The binder, an antibody Fv, covers a patch of strands and loops on a putative farnesoic acid O-methyl transferase from Culex, where aromatic side chains lie among polar ones. Every structure and effect described here is predicted, and none rests on a binding measurement.

Target, possibly a single domain: MFLRIVLLAVAVGAYPGGYLIDNEFEVTSGCQQLNANIGYNADHPYYGMGQFRNVEIENGTTRMRMGVLGDRNAYIRLAPTSRPYSSTLMHEIVISHTINCETYLQRYVRTAPNSFYSHEWFKKINTMDWMSSYAPLMFTVEITKAGRVTVTRDYHSVPFIDETDSTVSTDYIGFVNWATNERVIFFVDCPLKE

Starting design: VH: QVQLVQSGAEVKKPGASVKVSCRASGYGLTNEPMHWVRQAPGQGLEWMGWSHAKDGKTNYTQKFQGRVTLTTDTSINTAYMELSRLRPDDTAVYYCARMSGPPDPDNEEDPWGQGTLVTVSS VL: QSVLTQPPSASGSPGQSVTISCTGTSNDVDRPYLRSWYQHHPGKAPKLMIYEGPYRPSGVPDRFSGSKSGNTASLTVSGLQAEDEADYYCNSTEKKGRLVFGGGTKLTVL

Predicted complex (target, then binder):
Amino acid sequence: MFLRIVLLAVAVGAYPGGYLIDNEFEVTSGCQQLNANIGYNADHPYYGMGQFRNVEIENGTTRMRMGVLGDRNAYIRLAPTSRPYSSTLMHEIVISHTINCETYLQRYVRTAPNSFYSHEWFKKINTMDWMSSYAPLMFTVEITKAGRVTVTRDYHSVPFIDETDSTVSTDYIGFVNWATNERVIFFVDCPLKE
Amino acid sequence: QVQLVQSGAEVKKPGASVKVSCRASGYGLTNEPMHWVRQAPGQGLEWMGWSHAKDGKTNYTQKFQGRVTLTTDTSINTAYMELSRLRPDDTAVYYCARMSGPPDPDNEEDPWGQGTLVTVSS
Amino acid sequence: QSVLTQPPSASGSPGQSVTISCTGTSNDVDRPYLRSWYQHHPGKAPKLMIYEGPYRPSGVPDRFSGSKSGNTASLTVSGLQAEDEADYYCNSTEKKGRLVFGGGTKLTVL
């Protein structure tokens, strides 16, 4: 049904009368949904990786497919415990941060829901216009036993994040927005694509 | 509401040490690092370092490494900055501030102490 | 370590707008995290005016606005008033939570 919408082809005499487009949300079929609206520094729940049905763990490599819907400012936290507040080293995938829409992996030592120190980041890229309120950005996170973290968009072969840090943990995951008036919808536990 | 109250002005001779206190009051809603910043006469703001009360970790600017010691006494909710081997160019107003850690897009507050003038003269 | 470059001075007449720039070193790996703007009146503690680009703390008038693009942040003061005469500092976060301040801009209201 992906061809009910679109194309130049209406030549394509039906062209200006509106093209049928694919349902952009069909890609979220089988996902669970989480609305992140409590803000970056709120006491977020961290979910144990073992509770997800579609997360694969093979030979120490974890693969998770997910998506984000919103204008910008999506954060995915990776932590070794469900309450990482005991001076806990943890990592965060940052997608389209603020008005420059910077995307990167970062790490820090968290001491409270609203406090961390020793903040460090990896290579930043610009992802302006990747997130949208109209269509989910779908991607797969893969984390190897050696700590290689890759994030790859659906239907792409080259990851847009590809970093190695042997201290990364896949035990717990959190889904976070920026400001309380800047909601992000996360699609999580999505069926993996072949 | 967090308030930061610093100890009073000090006059020191070269080679001495100074220890400035910064007492926090209000709820400890955060475990954010305490930063120390100074301003010499006619100069801009200069970051010296931070300390984190929860685990005692510190980070200093290279310029002050070996001369500055940042500590915290959580029993009286007070941070300290000690600067040793004072020189006349250490004459400055020294501030404590709670400004760093995670940004807070909904309500950022960066309280600063009132400042402590340290004068180093022979 | 990063350097944040600000003009040493800026001026405007009452009611006008003034924009102060803050530019850090461009580097894909070490791009500064431009955090905030502080207003500093002599004899007082610095005051946070703008953070994280466009955000203002409670109590800061909306005639103060901020923006950032790439490695440059800007503070705009519109509707200039005499009390806006002060030094203005941008700051950035470096790795491991280290901070850097710009050299400061003395804003004069004519």

The prefixes H: and L: mark the binder's heavy and light chains, each numbered sequentially. Residues without a prefix belong to the target.

## H:D106N and L:V29I

Problem: What happens with H:D106N in CDR-H3 and L:V29I in CDR-L1?

Solution: The variant ranks far worse and has no reliable pose. H:D106 normally packs against A179 and T180 and hydrogen-bonds to T180, while L:V29 has no steady contact. Asparagine may replace the carboxylate poorly, though neither edit is tested alone.

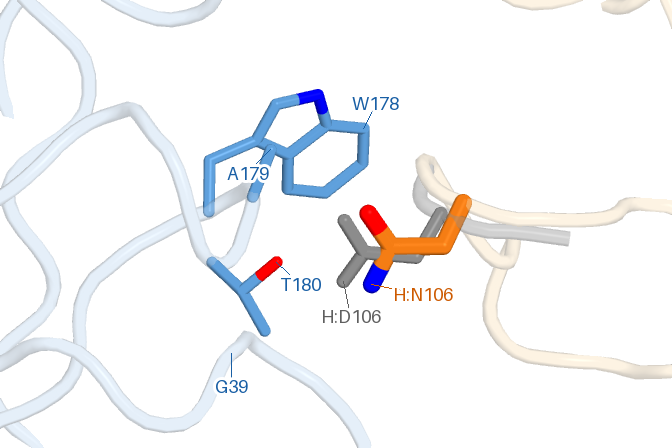
H:D106N near A179 and T180, with the old side chain gray, the new one orange and target residues blue. Here and below, any dashes link polar atoms that lie close in one sampled model; the text counts only contacts that most of the models share.

## H:K54N and L:Y55F

Problem: How does the starting design take H:K54N in CDR-H2 with L:Y55F in CDR-L2?

Solution: Predicted affinity falls sharply, and placement becomes uncertain. H:K54 hydrogen-bonds to the backbones of Y85 and T111, which asparagine may be too short to reach. Phenylalanine lacks the hydroxyl with which L:Y55 can bond to W178.

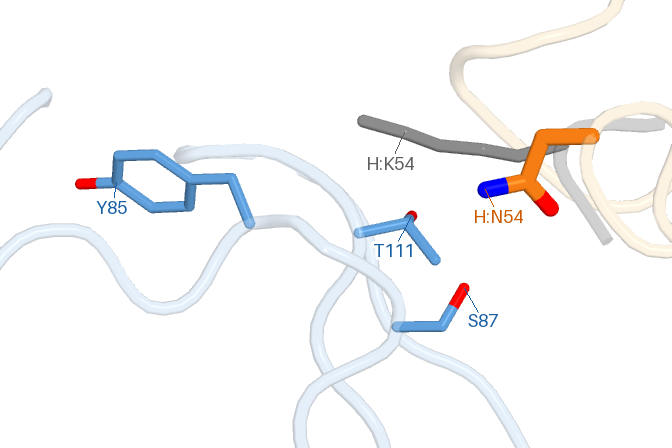
H:K54N laid onto the earlier pose, beside Y85, S87 and T111.

## H:K57W and L:V29L

Problem: What follows from H:K57W in CDR-H2 together with L:V29L?

Solution: The pair is predicted to be very damaging, leaving no trustworthy pose. Tryptophan may crowd the spot where H:K57 rests on Y117. Alternatively, changing L:V29 may disturb its own loop.

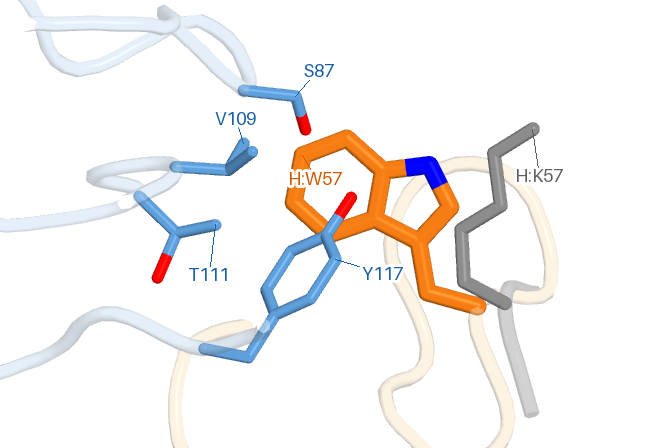
H:K57W overlaid on the earlier pose, near T111 and Y117.

## H:P102G

Problem: What does H:P102G do on its own in CDR-H3?

Solution: It is predicted to impair binding, and the pose is unresolved. H:P102 lies against Y40, S115 and F116. Glycine offers no side chain and loosens the backbone, so this position probably needs something to fill the space.

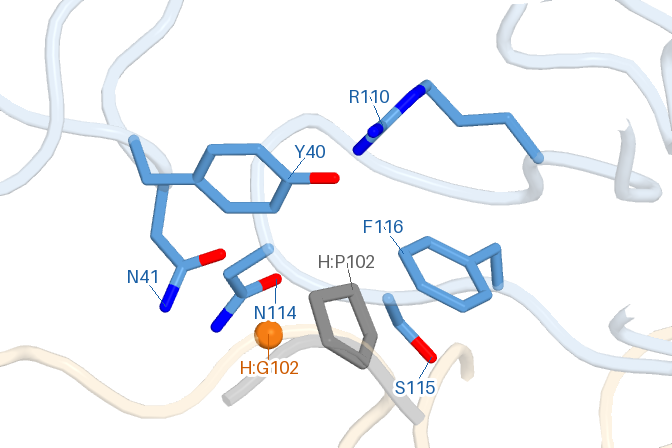
H:P102G with Y40, S115 and F116.

## L:E52D and L:G97R

Problem: How do L:E52D in CDR-L2 and L:G97R in CDR-L3 fare?

Solution: They rank far worse, with no dependable placement. L:E52 only grazes H97 and W178, and L:G97 only grazes S118 and H119. Such faint contacts do not explain the result.

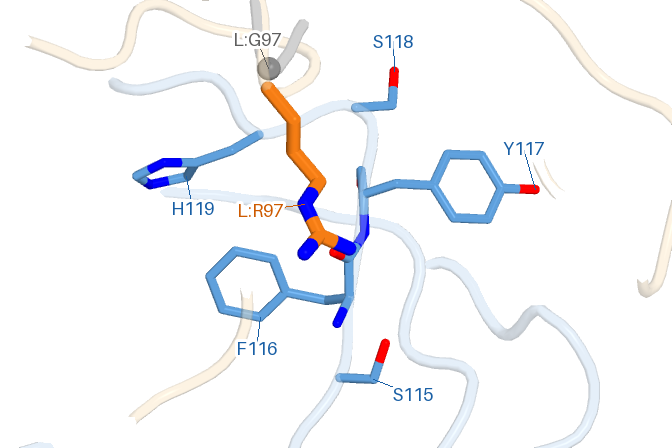
L:G97R set onto the earlier pose, near S118 and H119.

## H:T30Y and H:W50I

Problem: Where does H:T30Y in CDR-H1 lead when joined by H:W50I in CDR-H2?

Solution: Predicted affinity falls steeply, and no clear pose emerges. H:T30 makes no lasting contact, but H:W50 packs on Y117. Isoleucine plausibly covers that ring less well than a broad indole.

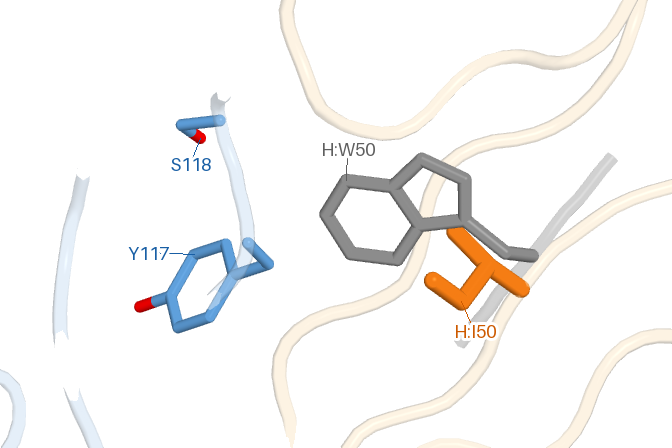
H:W50I beside Y117 and S118.

## H:W50Q and H:D55R

Problem: What is the effect of H:W50Q and H:D55R, both in CDR-H2?

Solution: They are predicted to impair binding severely, and the modelled pose is unreliable. Both original residues pack on Y117, and H:D55 hydrogen-bonds to it and to S87. Removing the indole while reversing a charge probably disrupts this cluster.

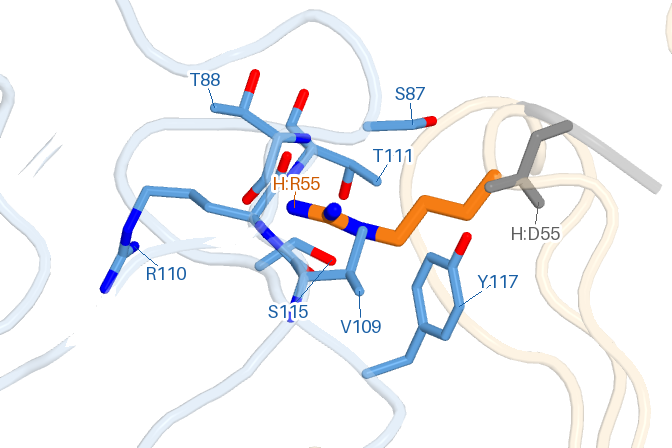
H:D55R superposed on the earlier pose, near S87 and Y117.

## H:D104Y and L:E94Q

Problem: What comes of H:D104Y in CDR-H3 with L:E94Q in CDR-L3?

Solution: This variant ranks far worse and cannot be placed with confidence. H:D104 merely brushes N41, as L:E94 does H119 and W121, so the contacts leave the cause open. The starting design remains the best design so far.

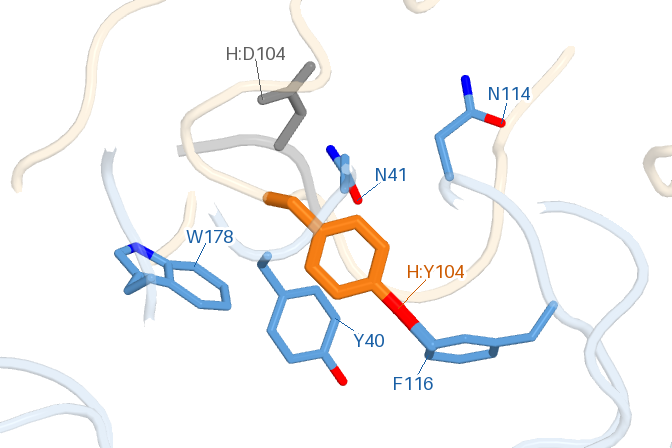
H:D104Y near N41 and W178.

## H:P102E, H:D104T, L:Y33H and L:T93E

Problem: What happens when H:P102E and H:D104T join L:Y33H in CDR-L1 and L:T93E in CDR-L3?

Solution: Predicted affinity rises greatly, and all these edits are carried forward. H:E102 keeps proline's packing on Y40 and gives up that on S115 and F116. It adds a backbone hydrogen bond to N41 and both packs against and bonds to W178. H:T104 and L:Y51 also settle against W178.

L:E93 hydrogen-bonds to H119, where threonine only skimmed W121, and H:E32 gains a bond to N114. L:H33 loses tyrosine's bond to H97. Enclosing W178 may drive the gain, but no single edit can be credited.

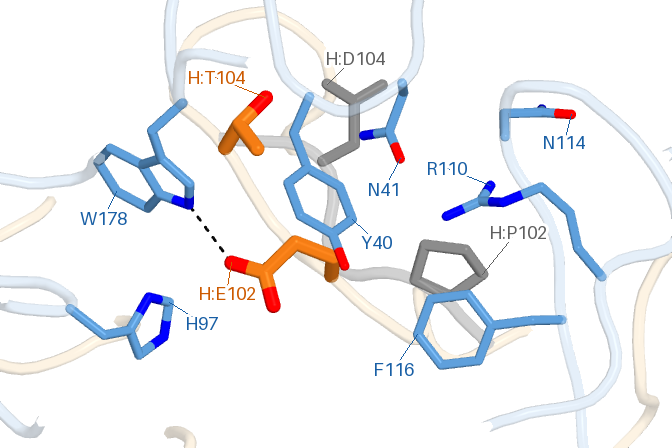
H:P102E and H:D104T with Y40, N41 and W178.

## H:P33Y, H:K54Q, H:K57I and L:E93R

Problem: How does this new design respond to H:P33Y in CDR-H1, plus H:K54Q, H:K57I and L:E93R?

Solution: The combination is predicted to be highly damaging, and its pose is uncertain. Arginine reverses the charge that bonds to H119, and glutamine may lose the backbone bonds of H:K54. The other edits alter packing on Y117 and a light touch on S115 and F116, so blame cannot be assigned.

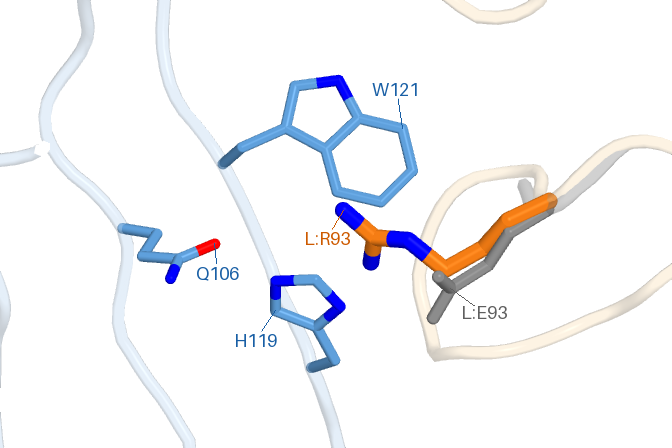
L:E93R laid onto the earlier pose, near H119 and W121.

## H:D55N and L:G97D

Problem: What do H:D55N and L:G97D do to the best design so far?

Solution: They rank far worse, without a credible pose. Asparagine keeps the shape of H:D55 but may accept hydrogen bonds from S87 and Y117 less well. L:G97, which scarcely meets H119, might also have no room for a side chain.

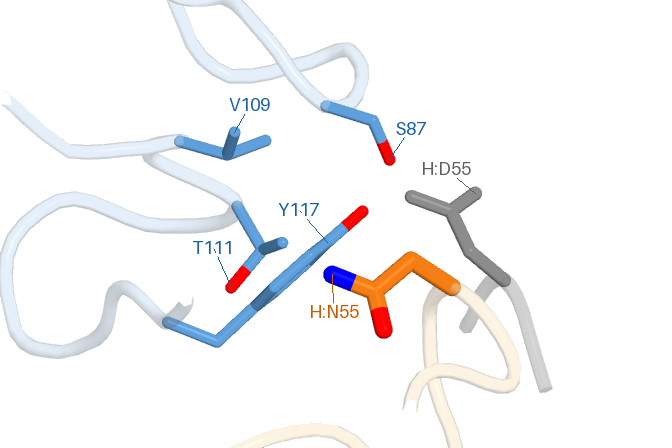
H:D55N overlaid on the earlier pose, beside S87 and Y117.

## H:N31S, H:D106S, L:R31Y and L:H33S

Problem: What results from H:N31S in CDR-H1, H:D106S, and the CDR-L1 edits L:R31Y and L:H33S?

Solution: Predicted affinity falls a long way, and the placement is doubtful. Serine may shrink the packing of H:N31 on A112 and weaken the hold of H:D106 on T180. Tyrosine cannot form the salt bridge from L:R31 to target E102, while L:H33 has little contact to lose. Any of these could contribute.

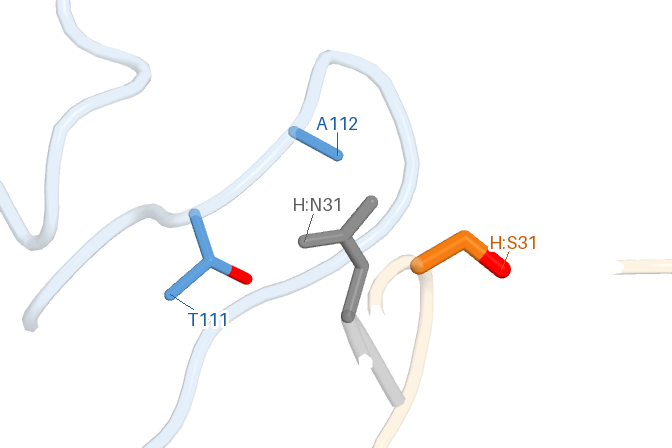
H:N31S next to T111 and A112.

## H:E32K, H:P105L, L:Y55F and L:G97L

Problem: How do H:E32K in CDR-H1 and H:P105L in CDR-H3 fare alongside L:Y55F and L:G97L?

Solution: The variant ranks far worse, and its pose shifts. H:K32 packs on N114 and S115 but loses the N114 hydrogen bond. H:L105 lies on T180 instead of W178 and A179. L:F55 still packs on W178, and L:L97 makes only glancing contact.

Elsewhere, H:D55 loses its bond to S87, H:E102 its bond to W178, and H:N31 its packing on A112. New packing of H:P103 on W178 apparently cannot compensate.

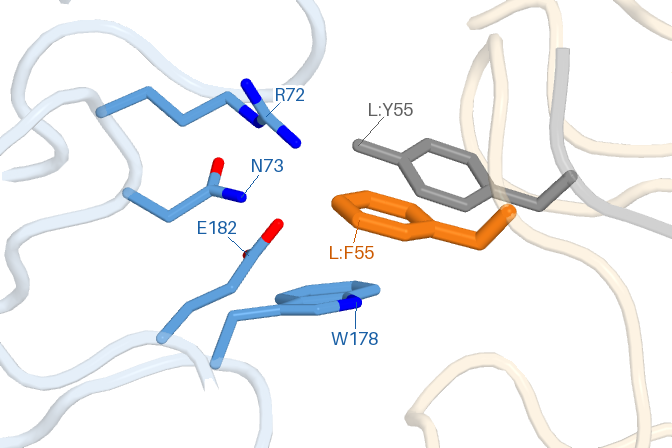
L:Y55F near R72, W178 and E182.

## H:K57V and L:P32L

Problem: What is the effect of H:K57V with L:P32L in CDR-L1?

Solution: The pair is predicted to be advantageous and is carried forward. Valine still packs on Y117, so this contact seems not to need lysine's charge. L:L32 brushes W121 and K124, where proline had no steady contact. L:H33 gains a hydrogen bond to K124 and L:E52 one to H97, perhaps because the light-chain loops resettle. The edits' separate shares are unknown.

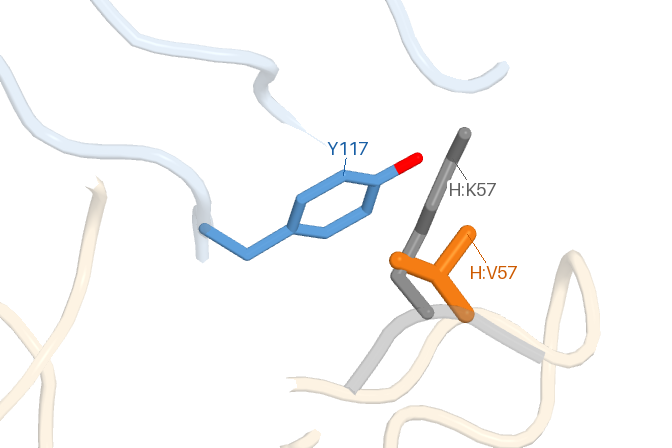
H:K57V against Y117.

## L:R31W and L:K95S

Problem: What follows from L:R31W together with L:K95S in CDR-L3?

Solution: Predicted affinity falls. L:R31 by now only grazes W121, whereas tryptophan packs along W121, F122 and K123 and bonds to W121 through its backbone. L:K96 also gains packing on E120. However, serine loses the packing of L:K95 on W121 and its bond to that residue's backbone, which may outweigh the additions.

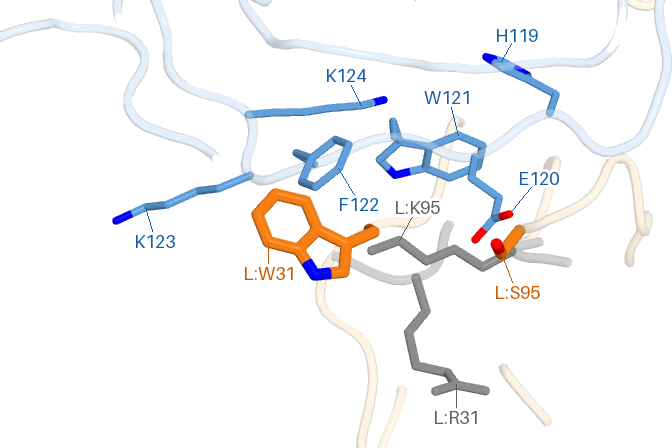
L:R31W and L:K95S with W121, F122 and K123.

## L:P54A

Problem: What does L:P54A do on its own in CDR-L2?

Solution: It is predicted to improve binding and is kept. Alanine hardly meets I99, on which proline packed, and L:E52 loses packing on W178. Yet neighbouring L:Y55 now packs on I99 and hydrogen-bonds to its backbone. The smaller residue probably lets that tyrosine move into place.

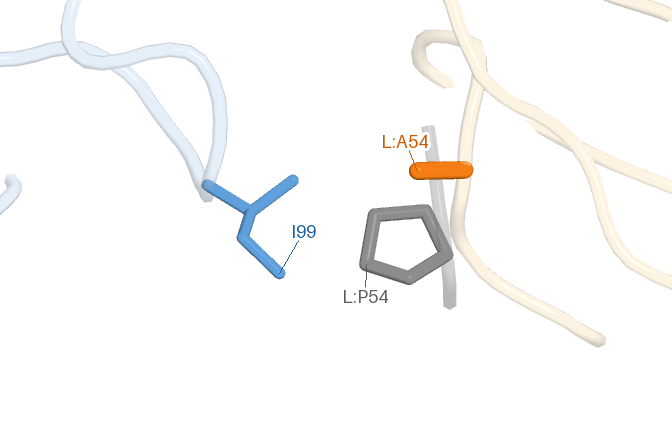
L:P54A beside I99.

## L:K95Y and L:K96N

Problem: How do the CDR-L3 edits L:K95Y and L:K96N fare?

Solution: They rank far worse and yield no convincing pose. L:K96 only skims H119 and E120, so the likelier cost is losing the hold of L:K95 on W121. Tyrosine, like serine, may not reproduce lysine's flexible reach to the backbone.

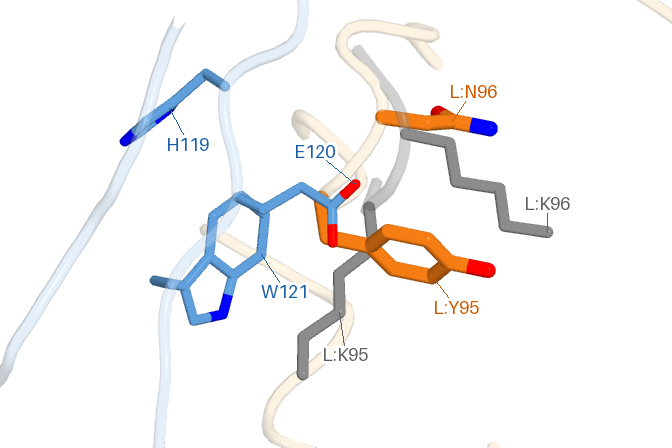
L:K95Y and L:K96N set onto the earlier pose, near H119, E120 and W121.

## What the target wants

The overall best design carries H:K57V, H:P102E, H:D104T, L:P32L, L:Y33H, L:P54A and L:T93E. It ranks far better than the start, and its interface is predicted with confidence.

Final design: VH: QVQLVQSGAEVKKPGASVKVSCRASGYGLTNEPMHWVRQAPGQGLEWMGWSHAKDGVTNYTQKFQGRVTLTTDTSINTAYMELSRLRPDDTAVYYCARMSGEPTPDNEEDPWGQGTLVTVSS VL: QSVLTQPPSASGSPGQSVTISCTGTSNDVDRLHLRSWYQHHPGKAPKLMIYEGAYRPSGVPDRFSGSKSGNTASLTVSGLQAEDEADYYCNSEEKKGRLVFGGGTKLTVL

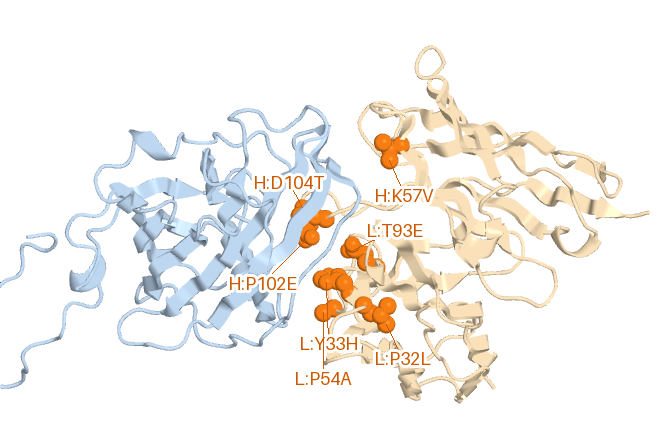
The final complex, with the target pale blue, the binder pale orange and changed side chains as orange spheres.

The predictions favor surrounding the target's aromatic residues and adding hydrogen bonds around them. Y117 takes packing from aromatic H:W50 and H:H52 and compact H:V57, with acidic H:D55 bonding to it and S87. W178 is enclosed by H:E102, H:T104, H:P105, L:Y51 and L:Y55. W121 is held by L:H33, L:E93 and the long side chain of L:K95.

At the edges, the models favor lysine at H:54 for the backbones of Y85 and T111, and carboxylates at H:32, H:106 and L:93 for N114, T180 and H119. A small residue at L:54 appears to let L:Y55 reach I99.

Avoid glycine at H:102. Be wary of replacing H:W50, H:K54, H:D55, H:D106, L:K95 or L:G97, or of reversing the charge at H:32 or L:93. Those changes all rank worse, though only in combination with other edits.